Nanobody substitutions against a RelE/ParE family toxin

The target is a RelE/ParE family toxin from a type II toxin-antitoxin system of a Deltaproteobacteria bacterium. Its site combines helical surface with neighbouring strand residues and the start of the chain.

Target sequence: MKITLTEAFQRDAKTLAAPEQAALLEVLLKIPASLKDLHRHQGLGLRKIHASGVFEARVGLGLRIVFGYRENEIFLHRVGTHEDVRRYLKSL

Starting nanobody: QVQLVESGGGLVQAGGSLRLSCGASGTISNIIFMGWYRQASGKQRELVASIFVVGFALYADSVKGRFTISRDNAKNTVYLQMNSLKPEDTAVYYCKAFAQTADKLNAYWGQGTQVTVSS

This is the structural model for those sequences.
Amino acid sequence: MKITLTEAFQRDAKTLAAPEQAALLEVLLKIPASLKDLHRHQGLGLRKIHASGVFEARVGLGLRIVFGYRENEIFLHRVGTHEDVRRYLKSL
Amino acid sequence: QVQLVESGGGLVQAGGSLRLSCGASGTISNIIFMGWYRQASGKQRELVASIFVVGFALYADSVKGRFTISRDNAKNTVYLQMNSLKPEDTAVYYCKAFAQTADKLNAYWGQGTQVTVSS
Repeated sequence: MKITLTEAFQRDAKTLAAPEQAALLEVLLKIPASLKDLHRHQGLGLRKIHASGVFEARVGLGLRIVFGYRENEIFLHRVGTHEDVRRYLKSL
Repeated sequence: QVQLVESGGGLVQAGGSLRLSCGASGTISNIIFMGWYRQASGKQRELVASIFVVGFALYADSVKGRFTISRDNAKNTVYLQMNSLKPEDTAVYYCKAFAQTADKLNAYWGQGTQVTVSS
């Protein structure tokens, strides 16, 4: 499986404190297994949020990661607050 | 299986430098990221720096500008250059890799290397 990081995701990730960065990395580890078995995404809050194949998952208490998934490839779009995700969805 | 072996720790005076290395070996298809965590006595393990296969690196605020993470993809090896070391950098440093073996992605940890910074 391939994971691609967009420039927007990289900018977002650089703003995170170390505990948030660590939480992000742990979520990235869990996403592939959760995509194979969607009813077993234990606390990740993994869900499809756009018909084009865009998903979100929880990162710690206040953050979300937004990514695309197709053909066994993951495209990391954004990481940020609930408001940041809403703003991203509006721009689609 | 994947084994991570750290090296380069030791005792150094405040203001000095050390370079840590972590080599990954075993049946490895792909390494998504490698990174360094540290644990001081009586504290929780914390992320120090991480680097993805594409070269994108993240740093804890406490080490920005002093530490540089790099990788050699051909050798499955990650390095941490630690400059301007302070007593608060004293800890056991652990290497971590998020790696694919066959069709499974797992996290792997090294056994750790001690870094001691004397004042």

Every structure and binding effect here is computed rather than measured. Numbering runs sequentially along each chain, not by an antibody scheme. Each step makes substitutions in the baseline, the best nanobody so far, whose binding loops are CDR1, CDR2 and CDR3.

Problem 1. Phenylalanine 56 to arginine (CDR2) comes with asparagine 106 to valine (CDR3). Phe56 rests against target Leu5, Gln10, Ala13 and Lys14; Asn106 grazes target Leu29. What is the expected effect on binding?

Solution. Binding is expected to diminish greatly, and no reliable pose emerges. Charged arginine probably suits this largely nonpolar patch poorly.

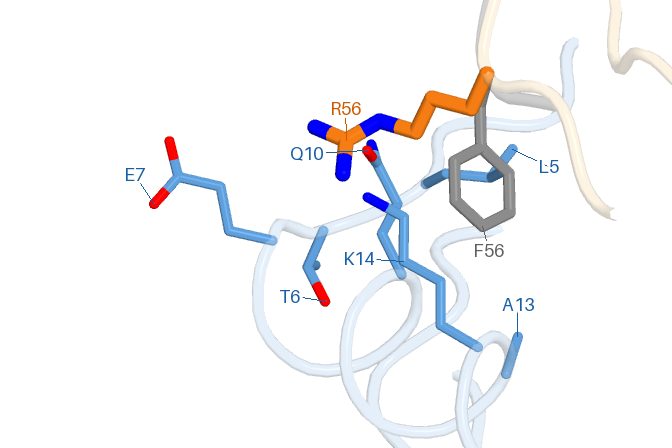
Phenylalanine 56 to arginine, overlaid on the baseline pose, with the old side chain gray, the new orange and target residues, including Leu5 and Lys14, blue. These views use one predicted model apiece and draw its polar contacts as dashes; a bond that most other predictions lack is treated as absent in the text.

Problem 2. In CDR2, leucine 58 to lysine accompanies tyrosine 59 to valine. Leu58 touches target Ala13, Lys14 and Gln21; Tyr59's backbone hydrogen-bonds to that glutamine. Does the pair reduce predicted binding?

Solution. Yes, sharply, leaving the nanobody's placement uncertain. A positive charge beside target Lys14 may contribute.

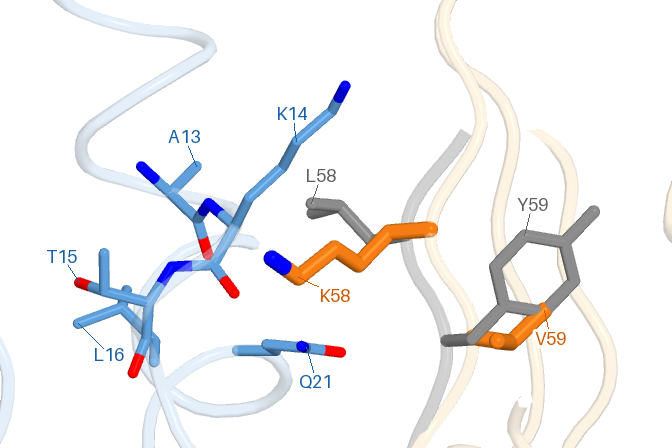
Leucine 58 to lysine and tyrosine 59 to valine, overlaid near target Lys14 and Gln21.

Problem 3. Phenylalanine 52 to methionine joins phenylalanine 56 to tyrosine in CDR2. Both original rings touch target Leu5, and Phe52 also meets target Leu25 and Leu28. Does the variant gain or lose predicted affinity?

Solution. It is predicted to lose heavily, with no dependable pose. The leucine cluster may favor flat, wholly nonpolar rings.

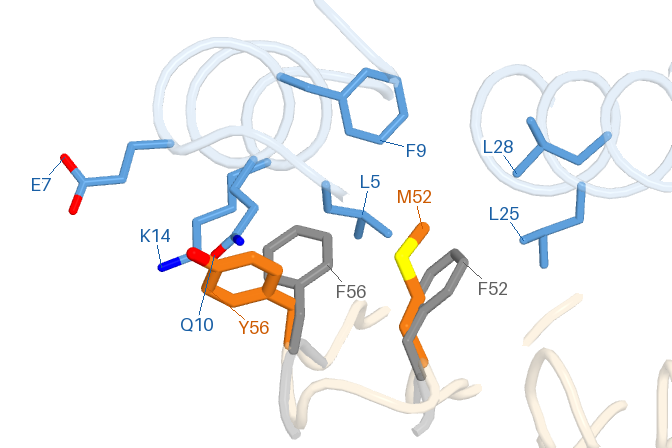
Phenylalanine 52 to methionine and phenylalanine 56 to tyrosine, overlaid near target Leu5, Gln10 and Leu25.

Problem 4. Leucine 58 to histidine comes with alanine 107 to leucine (CDR3). Leu58 lies against target Ala13, Lys14 and Gln21, and Ala107 against target Leu29. How does the variant fare?

Solution. It fares far worse than the baseline in the model and finds no convincing fit. Histidine's polarity or the added bulk could be responsible.

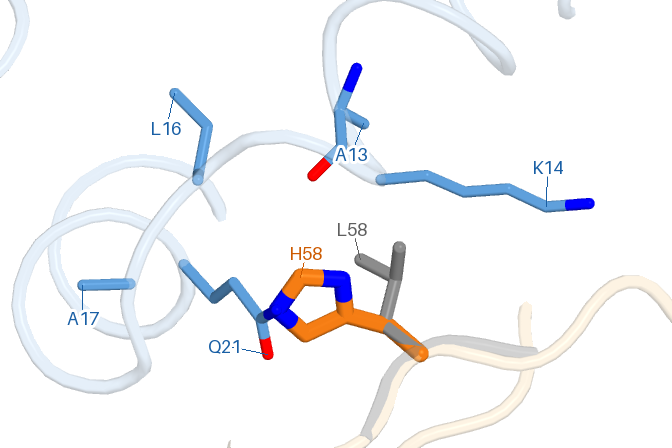
Leucine 58 to histidine, overlaid near target Ala13, Lys14 and Gln21.

Problem 5. This step combines phenylalanine 56 to asparagine with aspartate 103 to serine (CDR3). Phe56 covers the patch around target Ala13; Asp103 brushes target Lys36. What effect is expected?

Solution. Much weaker binding is expected, without a trustworthy pose. Small, polar asparagine probably cannot replace the ring's broad contact.

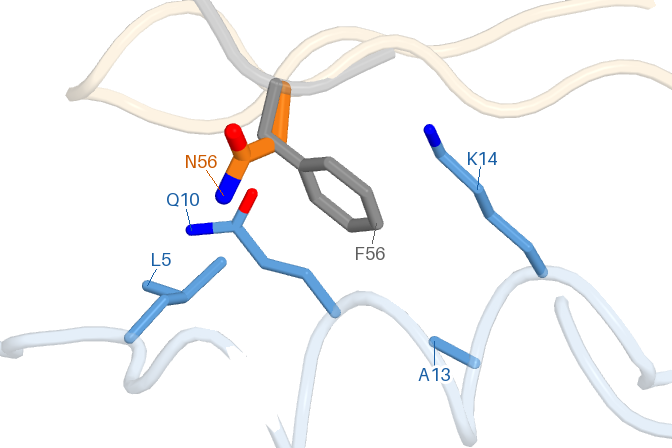
Phenylalanine 56 to asparagine, overlaid near target Leu5, Gln10, Ala13 and Lys14.

Problem 6. Phenylalanine 52 to tryptophan and phenylalanine 56 to glutamine alter both rings touching target Leu5. Do they reduce modelled binding?

Solution. Yes, severely, and the pose is unresolved. Tryptophan may crowd the target leucines, while glutamine offers less nonpolar surface.

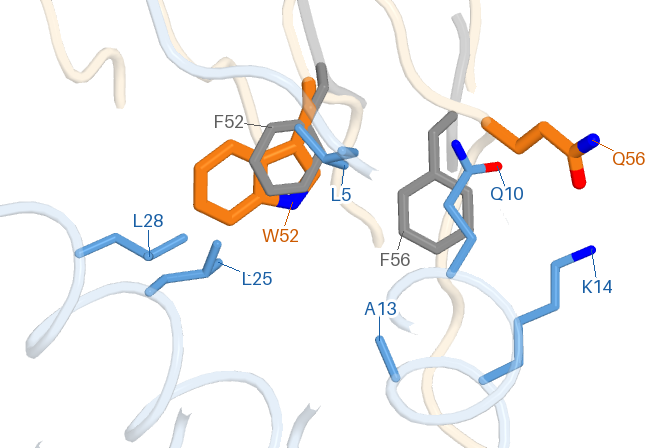
Phenylalanine 52 to tryptophan and phenylalanine 56 to glutamine, overlaid near target Leu5, Lys14 and Leu28.

Problem 7. Phenylalanine 33 to leucine (CDR1) accompanies phenylalanine 56 to glutamine. Phe33 touches target Leu25, and Phe56 the patch around target Ala13. Is predicted affinity gained or lost?

Solution. Predicted affinity falls steeply, with no reliable placement. Glutamine 56, shared with the previous step, is the likelier cause, though it is never tested alone.

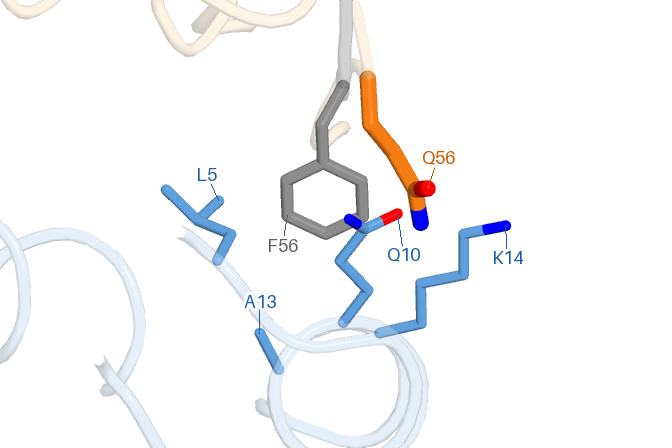
Phenylalanine 56 to glutamine, overlaid near target Leu5, Gln10, Ala13 and Lys14.

Problem 8. Phenylalanine 52 to methionine is paired with leucine 105 to serine (CDR3). Phe52 meets target Leu5, Leu25 and Leu28; Leu105 meets target Met1 and Pro32. How does the variant compare?

Solution. It is predicted to fare worse. Met52 misses target Leu25, and Ser105 only skims target Leu29. Binder Phe98 also leaves target Leu28, and binder Gln100 loses its hydrogen bond to target Met1. Thinner hydrophobic packing is a plausible cause.

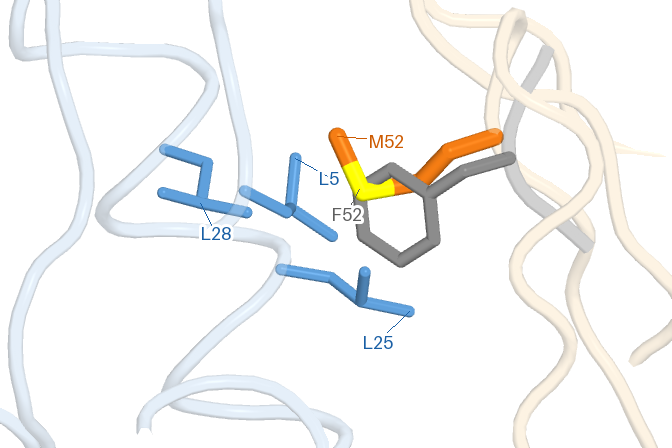
Phenylalanine 52 to methionine, with target Leu5, Leu25 and Leu28.

Problem 9. Phenylalanine 33 to methionine and alanine 107 to tryptophan replace residues touching target Leu25 and Leu29, respectively. What is the expected effect?

Solution. Binding is expected to drop greatly, and no credible pose appears. Together with step 4, this suggests little room at binder position 107.

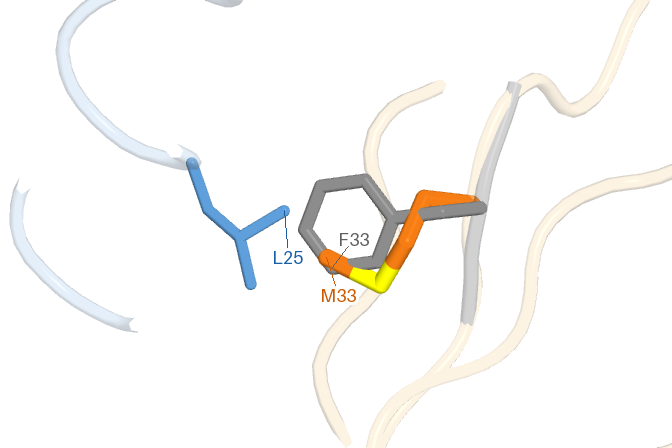
Phenylalanine 33 to methionine, overlaid near target Leu25.

Problem 10. Phenylalanine 56 to tyrosine comes with tyrosine 59 to phenylalanine. Phe56 covers the patch around target Ala13; Tyr59's backbone bonds to target Gln21. Does this reduce predicted binding?

Solution. Yes, greatly, with the placement in doubt. A backbone bond should not need Tyr59's hydroxyl, so suspicion falls on the hydroxyl added at position 56.

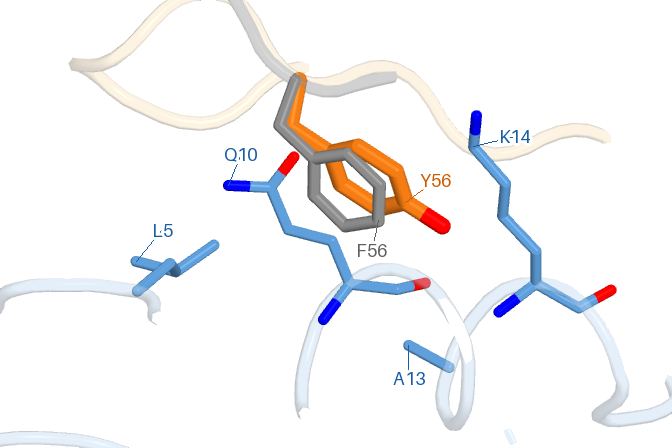
Phenylalanine 56 to tyrosine, overlaid near target Leu5, Gln10, Ala13 and Lys14.

Problem 11. Phenylalanine 56 to leucine and tyrosine 59 to serine alter those same contacts. Does the variant gain or lose computed affinity?

Solution. It loses computed affinity. Leu56 holds only target Lys14, and Ser59 scarcely reaches target Gln21. Binder Leu58 and framework Leu47 also shed contacts. Leucine may be nonpolar enough to preserve a pose but too small to fill the patch.

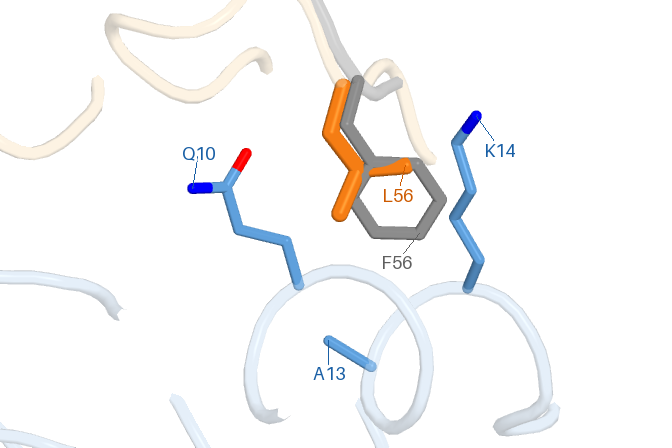
Phenylalanine 56 to leucine, overlaid in the new pose near target Gln10, Ala13 and Lys14.

Problem 12. In CDR3, aspartate 103 to tyrosine joins leucine 105 to glutamate. Asp103 brushes target Lys36; Leu105 touches target Met1 and Pro32. How does the variant fare?

Solution. It fares better in the model and becomes the baseline. Tyr103 lies against target Lys36, and its backbone hydrogen-bonds to target Arg40. Glu105 forms a salt bridge with that arginine and touches target Leu29, Lys30 and Ala33. These contacts with a basic stretch may outweigh binder Phe98's lost contact with target Leu28.

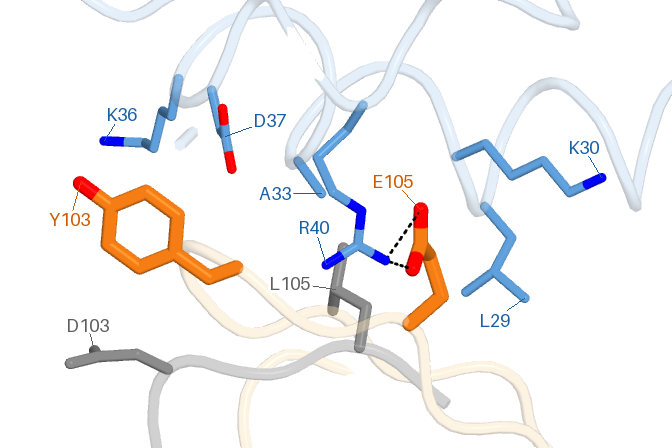
Aspartate 103 to tyrosine and leucine 105 to glutamate, overlaid in the new pose near target Leu29, Lys36 and Arg40.

Problem 13. Phenylalanine 33 to tyrosine accompanies glutamine 100 to asparagine (CDR3). Phe33 touches target Leu25, and Gln100 now touches target Pro32. What effect is expected?

Solution. Essentially no effect on binding is expected, so the baseline stays. Both contacts persist, and Tyr33 and Asn100 hydrogen-bond to the target backbone at Leu25 and Met1, respectively. The new bonds may merely repay the cost of taking polar groups out of water.

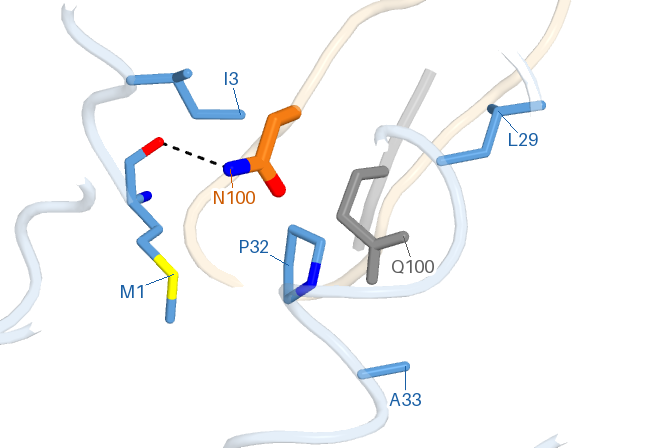
Glutamine 100 to asparagine, with target Met1, Ile3 and Pro32.

Problem 14. Isoleucine 32 to valine (CDR1) comes with valine 54 to asparagine (CDR2). Ile32 grazes target Ile3; Val54 has no lasting contact. Does the pair reduce predicted binding?

Solution. No, predicted binding increases, and both substitutions enter the baseline. Val32 settles against target Ile3, while Asn54 lightly touches target Leu5 and Gln10. The shorter valine may seat better, but these modest changes do not fully explain the gain.

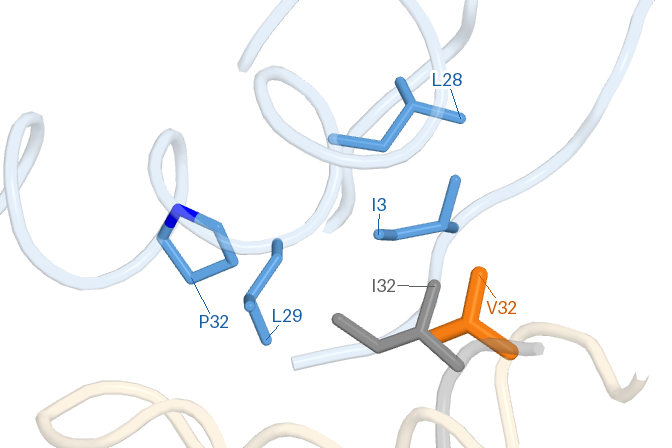
Isoleucine 32 to valine, with target Ile3, Leu28, Leu29 and Pro32.

Problem 15. Phenylalanine 33 to methionine joins glutamine 100 to tyrosine. Phe33 touches target Leu25; Gln100 meets target Met1 and Pro32 and hydrogen-bonds to Met1's backbone. Is modelled affinity gained or lost?

Solution. Modelled affinity rises, and both substitutions are kept. Met33 reaches target Leu25 and Leu28. Tyr100 spans target Met1, Ile3, Leu28, Pro32 and Ile74 and hydrogen-bonds to Leu28's backbone, while binder Asn30 now bonds to Met1's backbone. The ring probably fills a hydrophobic hollow, with flexible methionine adapting alongside.

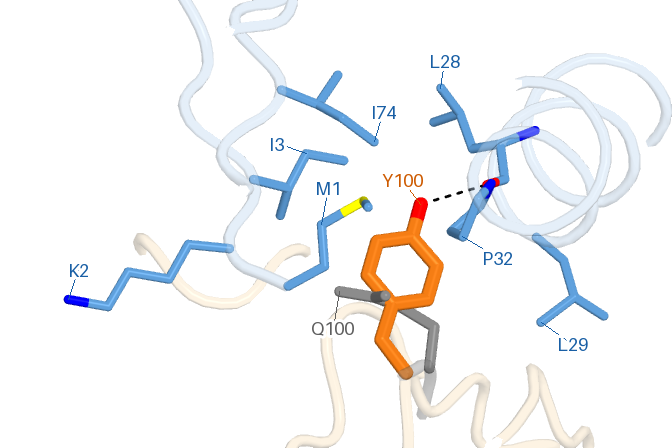
Glutamine 100 to tyrosine, with target Met1, Ile3, Leu28, Pro32 and Ile74.

Problem 16. Asparagine 30 to valine (CDR1) accompanies phenylalanine 98 to histidine (CDR3). Asn30 bonds to target Met1's backbone; Phe98 rests on target Leu25 and Leu29. How does the variant compare?

Solution. It is predicted to fare worse, so the baseline stands. Val30 makes no stable contact, while His98 keeps both leucines and hydrogen-bonds to target Leu25's backbone. Losing Asn30's bond, or placing a polar ring among leucines, could explain the decline.

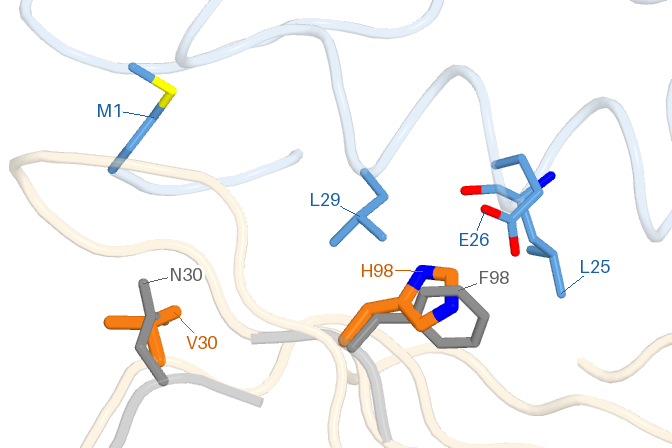
Asparagine 30 to valine and phenylalanine 98 to histidine, with target Met1, Leu25 and Leu29.

The best design carries Val32, Met33, Asn54, Tyr100, Tyr103 and Glu105, from steps 12, 14 and 15. It has a confidently modelled interface and is predicted to bind far better than the starting nanobody.

Final nanobody: QVQLVESGGGLVQAGGSLRLSCGASGTISNIVMMGWYRQASGKQRELVASIFVNGFALYADSVKGRFTISRDNAKNTVYLQMNSLKPEDTAVYYCKAFAYTAYKENAYWGQGTQVTVSS

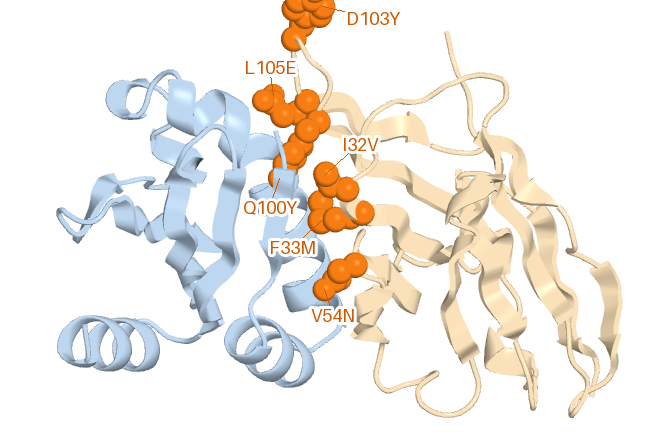
The final complex, with the target pale blue, the nanobody pale orange and substituted side chains as orange spheres.

The predictions favor a binder that covers the target's nonpolar surface closely. In CDR2, that means Phe52 on the target leucines, Phe56 between target Leu5 and Lys14, and Leu58 alongside. Binder Leu47 and Phe98 extend the cover around target Leu25. Polar support comes from binder Asn30 and the Tyr59 backbone, and from a salt bridge between binder Lys96 and target Glu26.

The favored additions are a compact valine at binder position 32, methionine at 33 together with tyrosine at 100, and tyrosine at 103 together with glutamate at 105. All arrive in paired substitutions, so none earns sole credit. The bonds to target Arg40 are absent from the final model, where Glu105 touches only target Leu29, so they are doubtful anchors.

With the same caution about pairs, the predictions argue against replacing binder Phe52 or Phe56, even with other aromatics, against polar or charged residues at 58, and against bulk at 107. They also suggest that an extra hydrogen bond is most useful when close nonpolar packing comes with it.